Engineer: The site on this YqcC-like domain-containing protein from Enterobacterales poses a mixed chemical problem. Greasy helical side chains surround an arginine, while the flanking loops offer charges, prolines and exposed backbone. A nanobody has to bury the nonpolar surface without stranding the polar groups.

The target is: MTPEQLITQRLEQVEAVLREHDLWQSTPPDPSAFDSREPFCLDTLEPLQWLQWVLIPRMHALIAARHPLPQNFAVAPYYEVALVPDQPGVAPLLLTLRQLDALLKDAAV

The starting nanobody is: QLQLVETGGGLVKPGGSLRLSCVVSGFILDFWAMAWVRQAPGKELEWVSDIWPMFGVTYYADSVKGRFTISTDNAKNTLYLQMSSLKPEDTAVYYCARGLGGTPSGMDYWGQGTQVTVSS

Backbone model:
Amino acid sequence: MTPEQLITQRLEQVEAVLREHDLWQSTPPDPSAFDSREPFCLDTLEPLQWLQWVLIPRMHALIAARHPLPQNFAVAPYYEVALVPDQPGVAPLLLTLRQLDALLKDAAV
Amino acid sequence: QLQLVETGGGLVKPGGSLRLSCVVSGFILDFWAMAWVRQAPGKELEWVSDIWPMFGVTYYADSVKGRFTISTDNAKNTLYLQMSSLKPEDTAVYYCARGLGGTPSGMDYWGQGTQVTVSS
């Protein structure tokens, strides 16, 4: 499989984990929530909202644009700090995000 | 109200330089993929460059690599295209655009365009 296919597969797995644990939202946030100047929209979006409504669609868009993958991008460190460790779904989510980060690092080399 | 306004176009001789600016209002450009797209007379839209601040990456069409530089100034909410070593084939209307993808069809808001003419 290509690096792009592996990353797409991992993004789908992130979605699957969120859905399995009832963390995937059906209604998007208000459009104004995306106008934050804070990292990860900390003042307007919950951490899992940023993952679902920003990261996942933006990464799919980057891959669809057929651009080279980013070399110095990682997302798991934010979620390791931001999420409550004993919440259902967090452990498999963090594992999946670390796998995503590893694929991005490997594709950049 | 979302608005993108391009400035900085003009007439320049081959080998010259221009800096295009796109002032953005109604959204924070850091959150979006931002692009420069051009249309030469009688030609289809051609993607020139985009910047993905979220991922910290920039991309260029092969025809402009090494000559053009895309950047942003977040404090001024402004997108730039620094053009150098300009050629007659760079003559076009240059648009800034916002969107989700790196193709013209993936852009949801466009500026009015600024004319760049490279001629001896």

Analyst: Every structure and every effect on binding here is a computed prediction, with nothing measured. Numbering is sequential along each chain, not by an antibody scheme. Each mutant is compared with the template, meaning the best design so far, and replacements are always in the binder.

Engineer: In CDR2, Y59 touches target L62, H67 and P68, hydrogen-bonding to the P68 backbone. In CDR3, L100 rests on target R58. Does Y59I+L100Y make a weaker predicted binder?

Analyst: Yes, much weaker in the prediction, with no reliable bound arrangement. Isoleucine lacks tyrosine's flat ring and hydroxyl, which may matter, but the added bulk at binder position 100 could also be responsible.

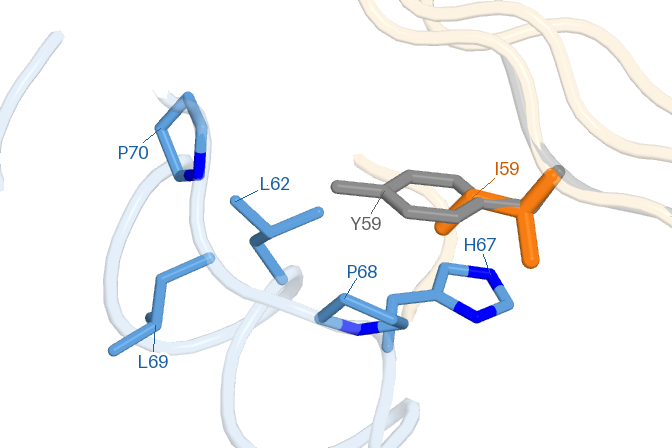
Y59I laid onto the template's pose, with the old side chain gray, the new one orange, and target L62, H67, P68, L69 and P70 blue. Here and below, any dashes link polar atoms that lie close in one sampled model; the text counts only contacts that most of the models share.

Engineer: W52 in CDR2 lies against target A61, L62 and H67, beside the patch that binder Y59 covers. Would W52L+Y59G be expected to disrupt binding?

Analyst: Yes, predicted binding is severely disrupted, and the nanobody cannot be placed with confidence. Removing both rings probably leaves too little surface around target L62 and H67.

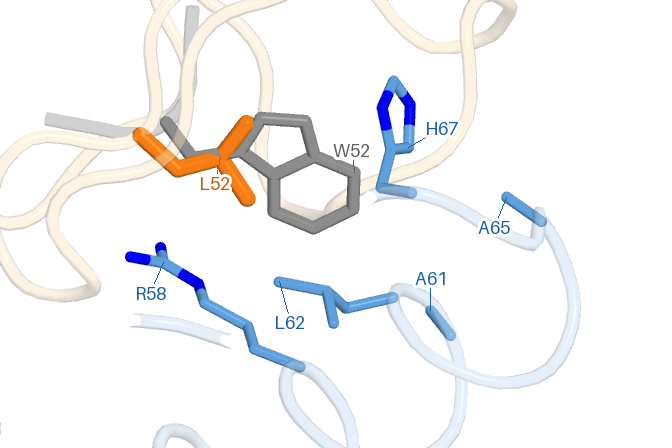
W52L with target R58, A61, L62, A65 and H67.

Engineer: In CDR3, L100 meets target R58, while G102 only grazes target A65 and H67. With L100I+G102A, would you predict a stronger or weaker binder?

Analyst: Weaker, as computed. No dependable pose emerges, so contacts cannot explain it. Branching near the backbone and losing a flexible glycine might each alter the loop's shape.

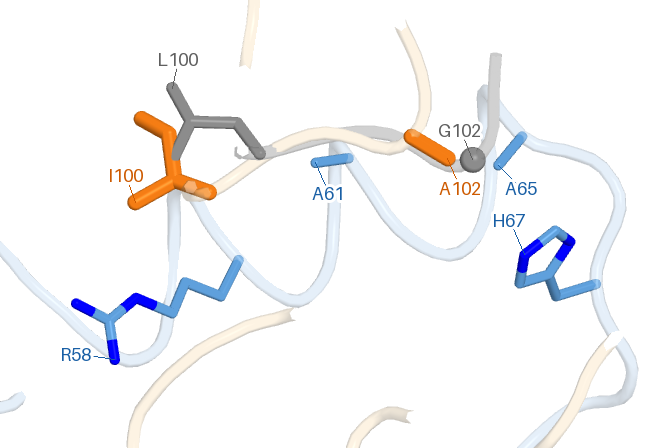
L100I+G102A with target R58, A61, A65 and H67.

Engineer: M54 in CDR2 sits among target W50, V54, L55 and R58, and binder W52 covers target A61, L62 and H67. Is W52I+M54I likely to make the binder stickier?

Analyst: No, it is predicted to be far less sticky, with no settled placement. Isoleucine is hydrophobic too, so shape may be the issue: it has neither methionine's flexible reach nor tryptophan's broad face.

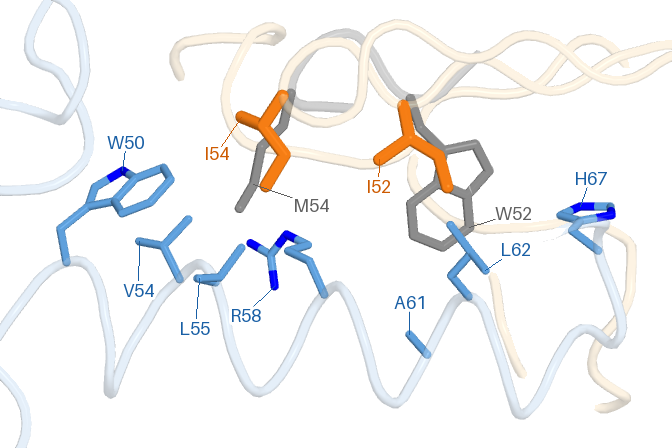
W52I+M54I with target W50, V54, L55, R58, A61, L62 and H67.

Engineer: In CDR2, D50 hydrogen-bonds to target H67, and F55 nestles among target R58, M59, L62, P70 and F73. Say whether D50T+F55Y hurts or helps modelled binding.

Analyst: It hurts badly in the model, leaving the pose uncertain. Tyrosine may push a hydroxyl into a largely nonpolar pocket, and threonine may be a poorer partner for the histidine.

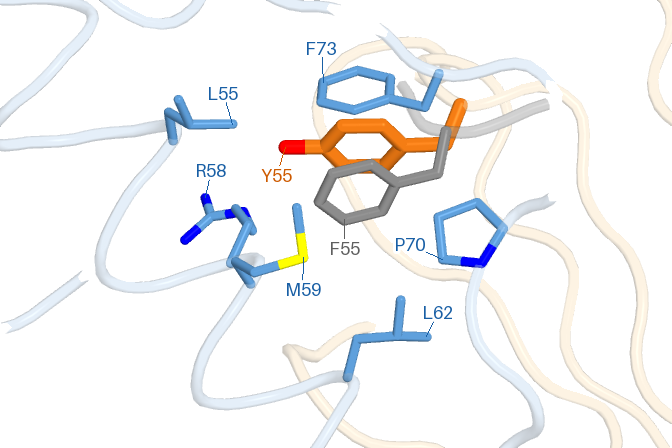
F55Y laid onto the template's pose, with target L55, R58, M59, L62, P70 and F73.

Engineer: In CDR1, L29 has no steady contact, and F31 touches target F34, C41 and V54. Does L29S+F31Q weaken predicted binding?

Analyst: No, predicted binding is stronger, and this mutant becomes the template. S29 hydrogen-bonds to the backbone of target F34. Q31 touches target C41 and hydrogen-bonds to target W50, while its backbone bonds to target R58. Binder F27 now lies along target D35, S36 and R37, largely taking over from binder I28. The loop seems to reseat with better polar pairing, though neither replacement can be credited alone.

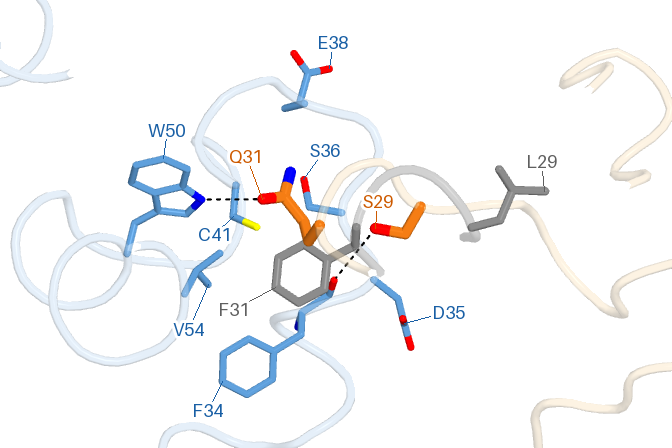
L29S+F31Q with target F34, D35, S36, E38, C41, W50 and V54.

Engineer: Binder F55 now also reaches target L55 in its pocket, and Y59 still meets target H67 and P68. Would you expect F55D+Y59S to disrupt binding?

Analyst: Yes, the predicted loss is large, and no convincing complex forms. Burying aspartate among nonpolar groups is probably costly, and serine is too short to cover what tyrosine does.

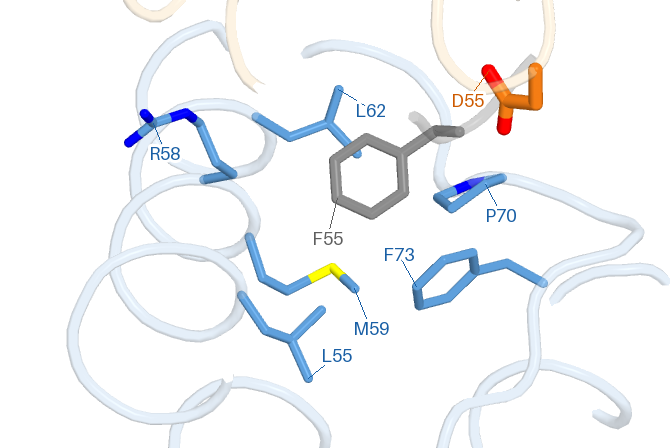
F55D laid onto the template's pose, with target L55, R58, M59, L62, P70 and F73.

Engineer: R98 in CDR3 forms a salt bridge with target D35, while F55 fills that same pocket. Would you predict F55Y+R98I to be stronger or weaker?

Analyst: Far weaker by prediction, without a trustworthy pose. Isoleucine cannot form the salt bridge. Both mutants carrying F55Y fare poorly, which casts suspicion on the hydroxyl without isolating it.

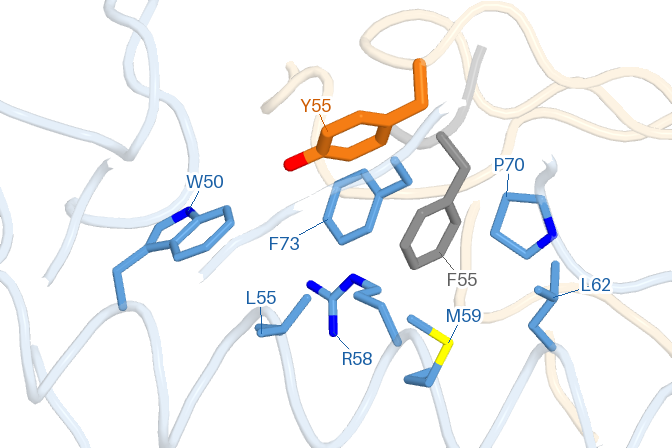
F55Y laid onto the template's pose, with target W50, L55, R58, M59, L62, P70 and F73.

Engineer: Binder Y59 touches target H67 and bonds to the target P68 backbone, and G102 skims target A65 and H67. Is Y59F+G102E likely to make the binder stickier?

Analyst: No, predicted binding is about unchanged, so the template stays. F59 keeps only target H67, and E102 brushes target A61. The binder also loses the S29 bond to target F34 and the W47 contact with target H67. This suggests that the tyrosine's hydroxyl is dispensable.

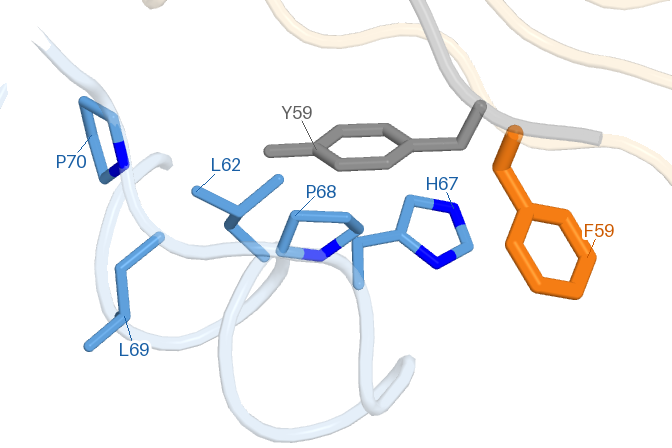
Y59F with target L62, H67, P68, L69 and P70.

Engineer: Take the same two binder residues, both beside target H67. Say whether Y59M+G102W hurts or helps in the prediction.

Analyst: It hurts computed binding. The new methionine keeps target H67 and P68, while W102 reaches target F34 and W53. Binder S29 switches its bond to the target S36 backbone, W52 gains one to target H67, V57 moves from target P70 to L62, and L100 leaves target R58. The bulky tryptophan may force an unhelpful rearrangement, or the tyrosine ring may be missed.

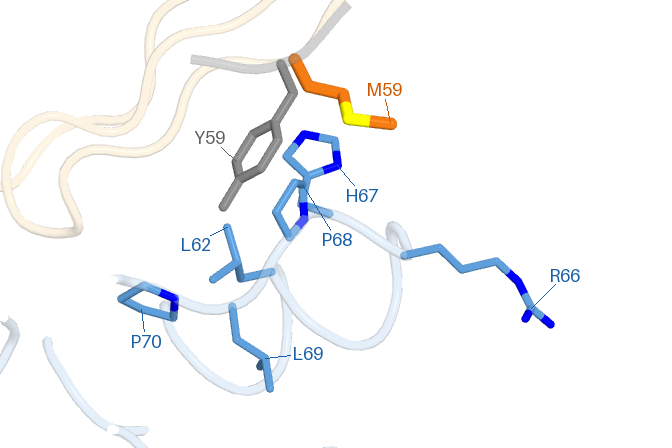
Y59M with target L62, R66, H67, P68, L69 and P70.

Engineer: W32 in CDR1 leans on target F34 and R58, and F55 sits in the pocket by target L62 and F73. Does W32Y+F55V make a weaker predicted binder?

Analyst: Yes, much weaker as modelled, with no clear docking position. Valine probably cannot fill the space that phenylalanine occupies, although the smaller ring at binder position 32 may contribute.

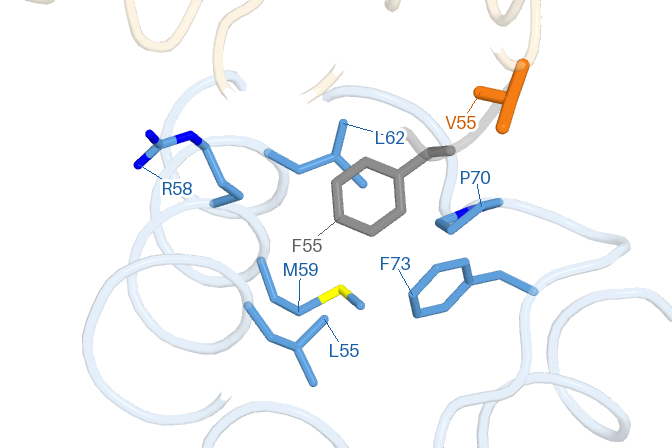
F55V laid onto the template's pose, with target L55, R58, M59, L62, P70 and F73.

Engineer: Binder F27 lines target D35, S36 and R37, and W52 covers target A61, L62 and H67. Would F27Y+W52Y disrupt modelled binding?

Analyst: Yes, modelled binding drops sharply and the pose is unresolved. Aromatic character alone is apparently insufficient, since a changed ring or an added hydroxyl seems to fit poorly in at least one place.

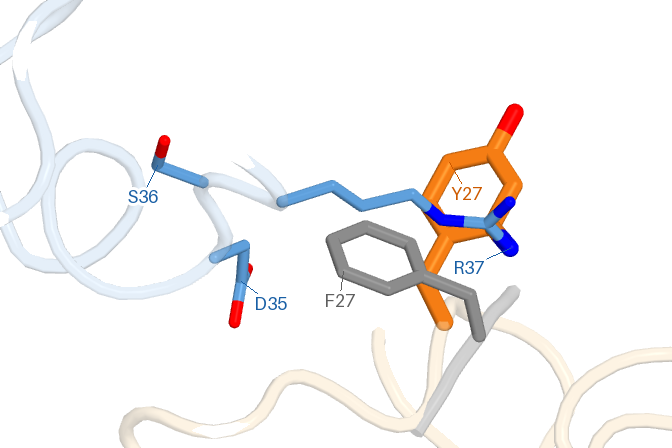
F27Y with target D35, S36 and R37.

Engineer: Binder S29 bonds to the backbone of target F34, and G102 lies at the fringe of target A65 and H67. Would you expect S29D+G102A to be stronger or weaker?

Analyst: Much weaker, the prediction says, and it offers no reliable geometry. Charged aspartate cannot donate a hydrogen bond as serine's hydroxyl does, and nearby target D35 may repel it. However, G102A also appears in an earlier weakened mutant, so it may share the blame.

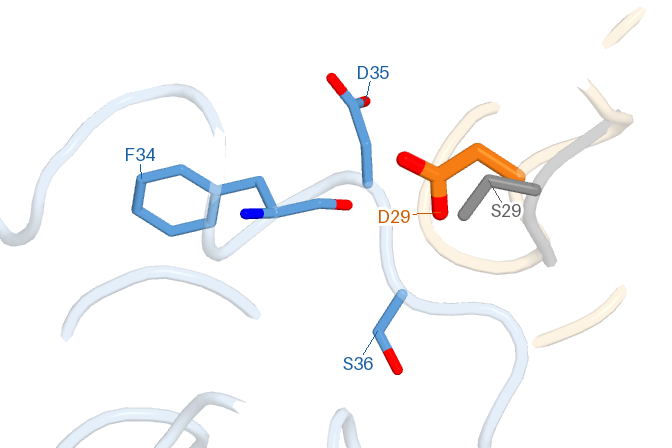
S29D with target F34, D35 and S36.

Engineer: Binder W32 contacts target F34 and R58, while G102 hardly reaches target A65 and H67. Is W32F+G102L likely to be stickier?

Analyst: No, expected binding is about the same, and the template is kept. F32 holds both contacts, so a smaller ring seems adequate. L102 settles against target A65 and H67 with no evident net benefit.

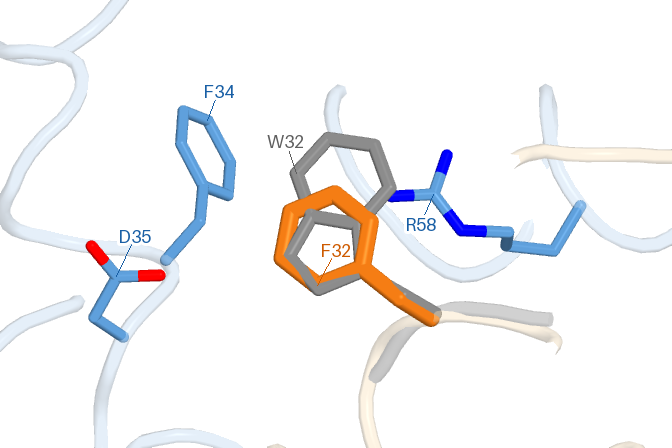
W32F with target F34, D35 and R58.

Engineer: In CDR1, D30 has no lasting contact. Q31 touches target C41 and bonds to target W50 and, through its backbone, target R58. Say whether D30I+Q31V hurts or helps predicted binding.

Analyst: It helps in the prediction, and this becomes the template. I30 rests on target R37 and makes a backbone-to-backbone hydrogen bond with target S36. V31 meets target F34 and V54 and keeps the R58 bond. Binder N77 and the N74 backbone, both in the framework, bond to target R37. L100 trades its packing against target R58 for a backbone bond, and binder R98 loses its salt bridge. Nonpolar contact and backbone pairing plausibly outweigh the lost polar links.

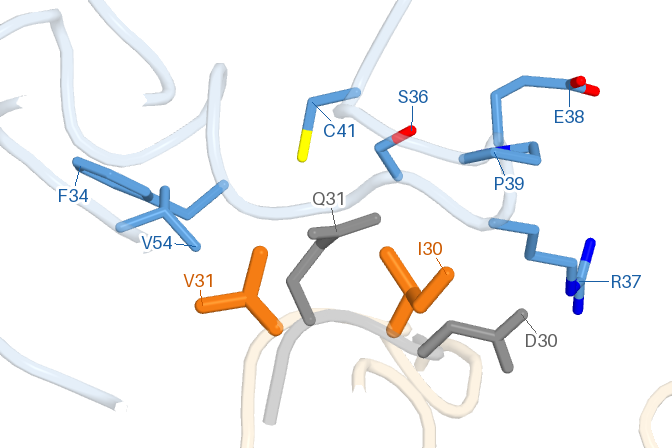
D30I+Q31V with target F34, S36, R37, E38, P39, C41 and V54.

Engineer: Binder F27 follows target D35, S36 and R37. Y59 touches target L62, H67 and P68, bonding to the proline's backbone. Does F27M+Y59E weaken computed binding?

Analyst: Yes, computed binding is far weaker. Yet M27 keeps the same partners, E59 still touches target H67 and P68, and L100 reverts from bonding with target R58 to leaning on it. Glutamate loses the target L62 contact and P68 bond, but the greater cost may be placing a charge where a ring lay.

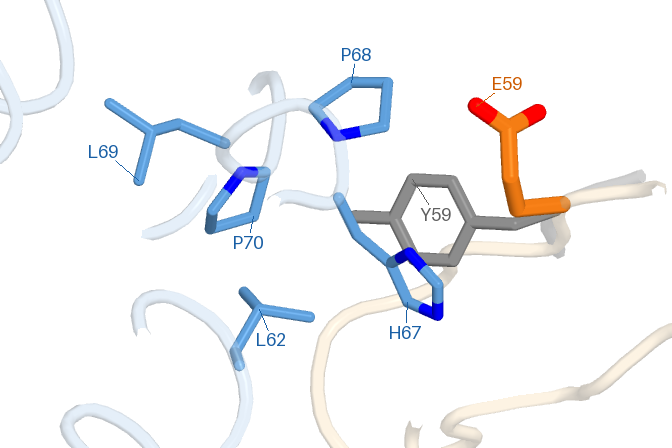
Y59E with target L62, H67, P68, L69 and P70.

Engineer: V57 in CDR2 touches target P70, and the L100 backbone bonds to target R58. Would V57I+L100P be expected to disrupt binding?

Analyst: No, it enhances predicted binding and is carried forward as the template. I57 reaches target L69 as well as P70, and P100 retains the backbone bond. Binder Y59 loses target L62 and its bond to target P68, and N74 its bond to target R37. Isoleucine's extra carbon may improve the fit, while proline may hold CDR3 in a suitable shape.

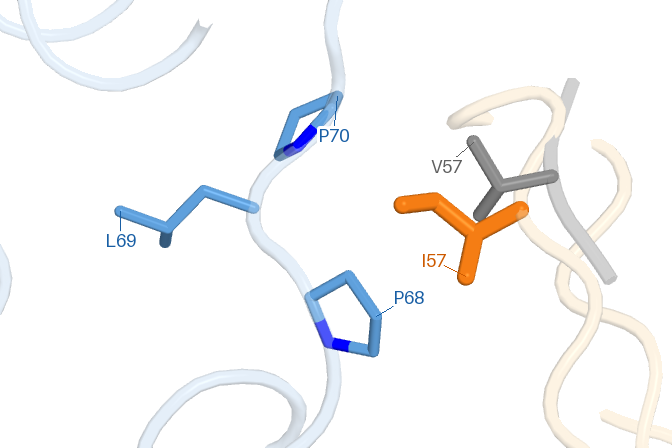
V57I with target P68, L69 and P70.

Engineer: Binder I30 pairs with the target S36 backbone and touches target R37 and E38. Y59 lies against target H67 and P68. Would you predict I30V+Y59W to be stronger or weaker?

Analyst: Far weaker, as predicted. V30 keeps the same contacts, and W59 adds target L69, P70 and a bond to the P68 backbone. But the pose shifts. Although F55 gains target W50 and I57 gains target F73, binder W52 loses target A61 and H67, and M54 loses target V54. The larger ring probably makes its contacts at its neighbours' expense.

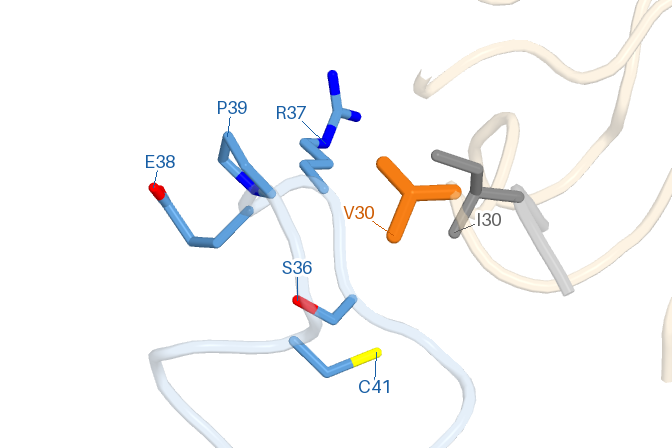
I30V with target S36, R37, E38, P39 and C41.

Engineer: Which design ranks highest overall?

Analyst: The one carrying L29S+D30I+F31V+V57I+L100P relative to the start. It is predicted to bind far better, with a confidently modelled interface.

Its sequence is: QLQLVETGGGLVKPGGSLRLSCVVSGFISIVWAMAWVRQAPGKELEWVSDIWPMFGITYYADSVKGRFTISTDNAKNTLYLQMSSLKPEDTAVYYCARGPGGTPSGMDYWGQGTQVTVSS

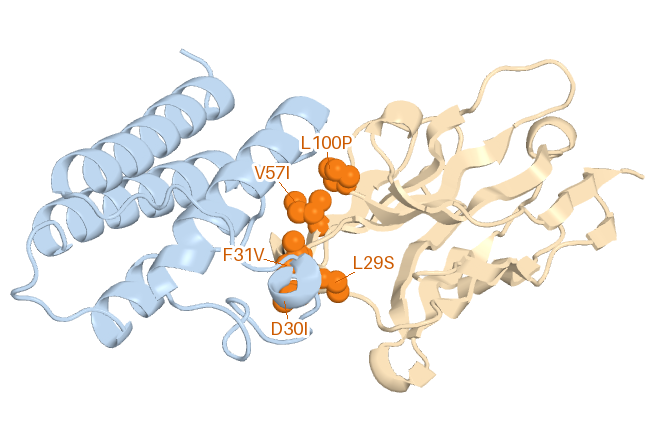
The whole final complex, with the target pale blue, the binder pale orange, and side chains that differ from the start as orange spheres.

Engineer: What does this target want from a binder?

Analyst: The predictions favor a closely fitted hydrophobic CDR2. Binder W52 covers target A61, L62 and H67, M54 reaches target W50, V54 and L55, and F55 fills the pocket by target M59, P70 and F73. Beside them, I57 meets target L69 and P70, D50 bonds to target H67, and binder position 59 suits tyrosine or phenylalanine.

In CDR1, they favor small, polar S29 with branched, nonpolar I30 and V31, flanked by rings at 27 and 32, all following the target loop from F34 to E38. Framework N77 bonds to target R37, and the backbones of binder V31 and P100 provide partners for target R58.

Because the replacements come in pairs, individual effects remain inferences. Still, the predictions argue against shrinking binder W52 or F55, adding polarity at 55, placing an acid at 29 or 59, or enlarging the ring at 59. Extra contacts at binder position 102 bring no predicted gain, and added bulk looks useful only where the CDR2 core stays seated.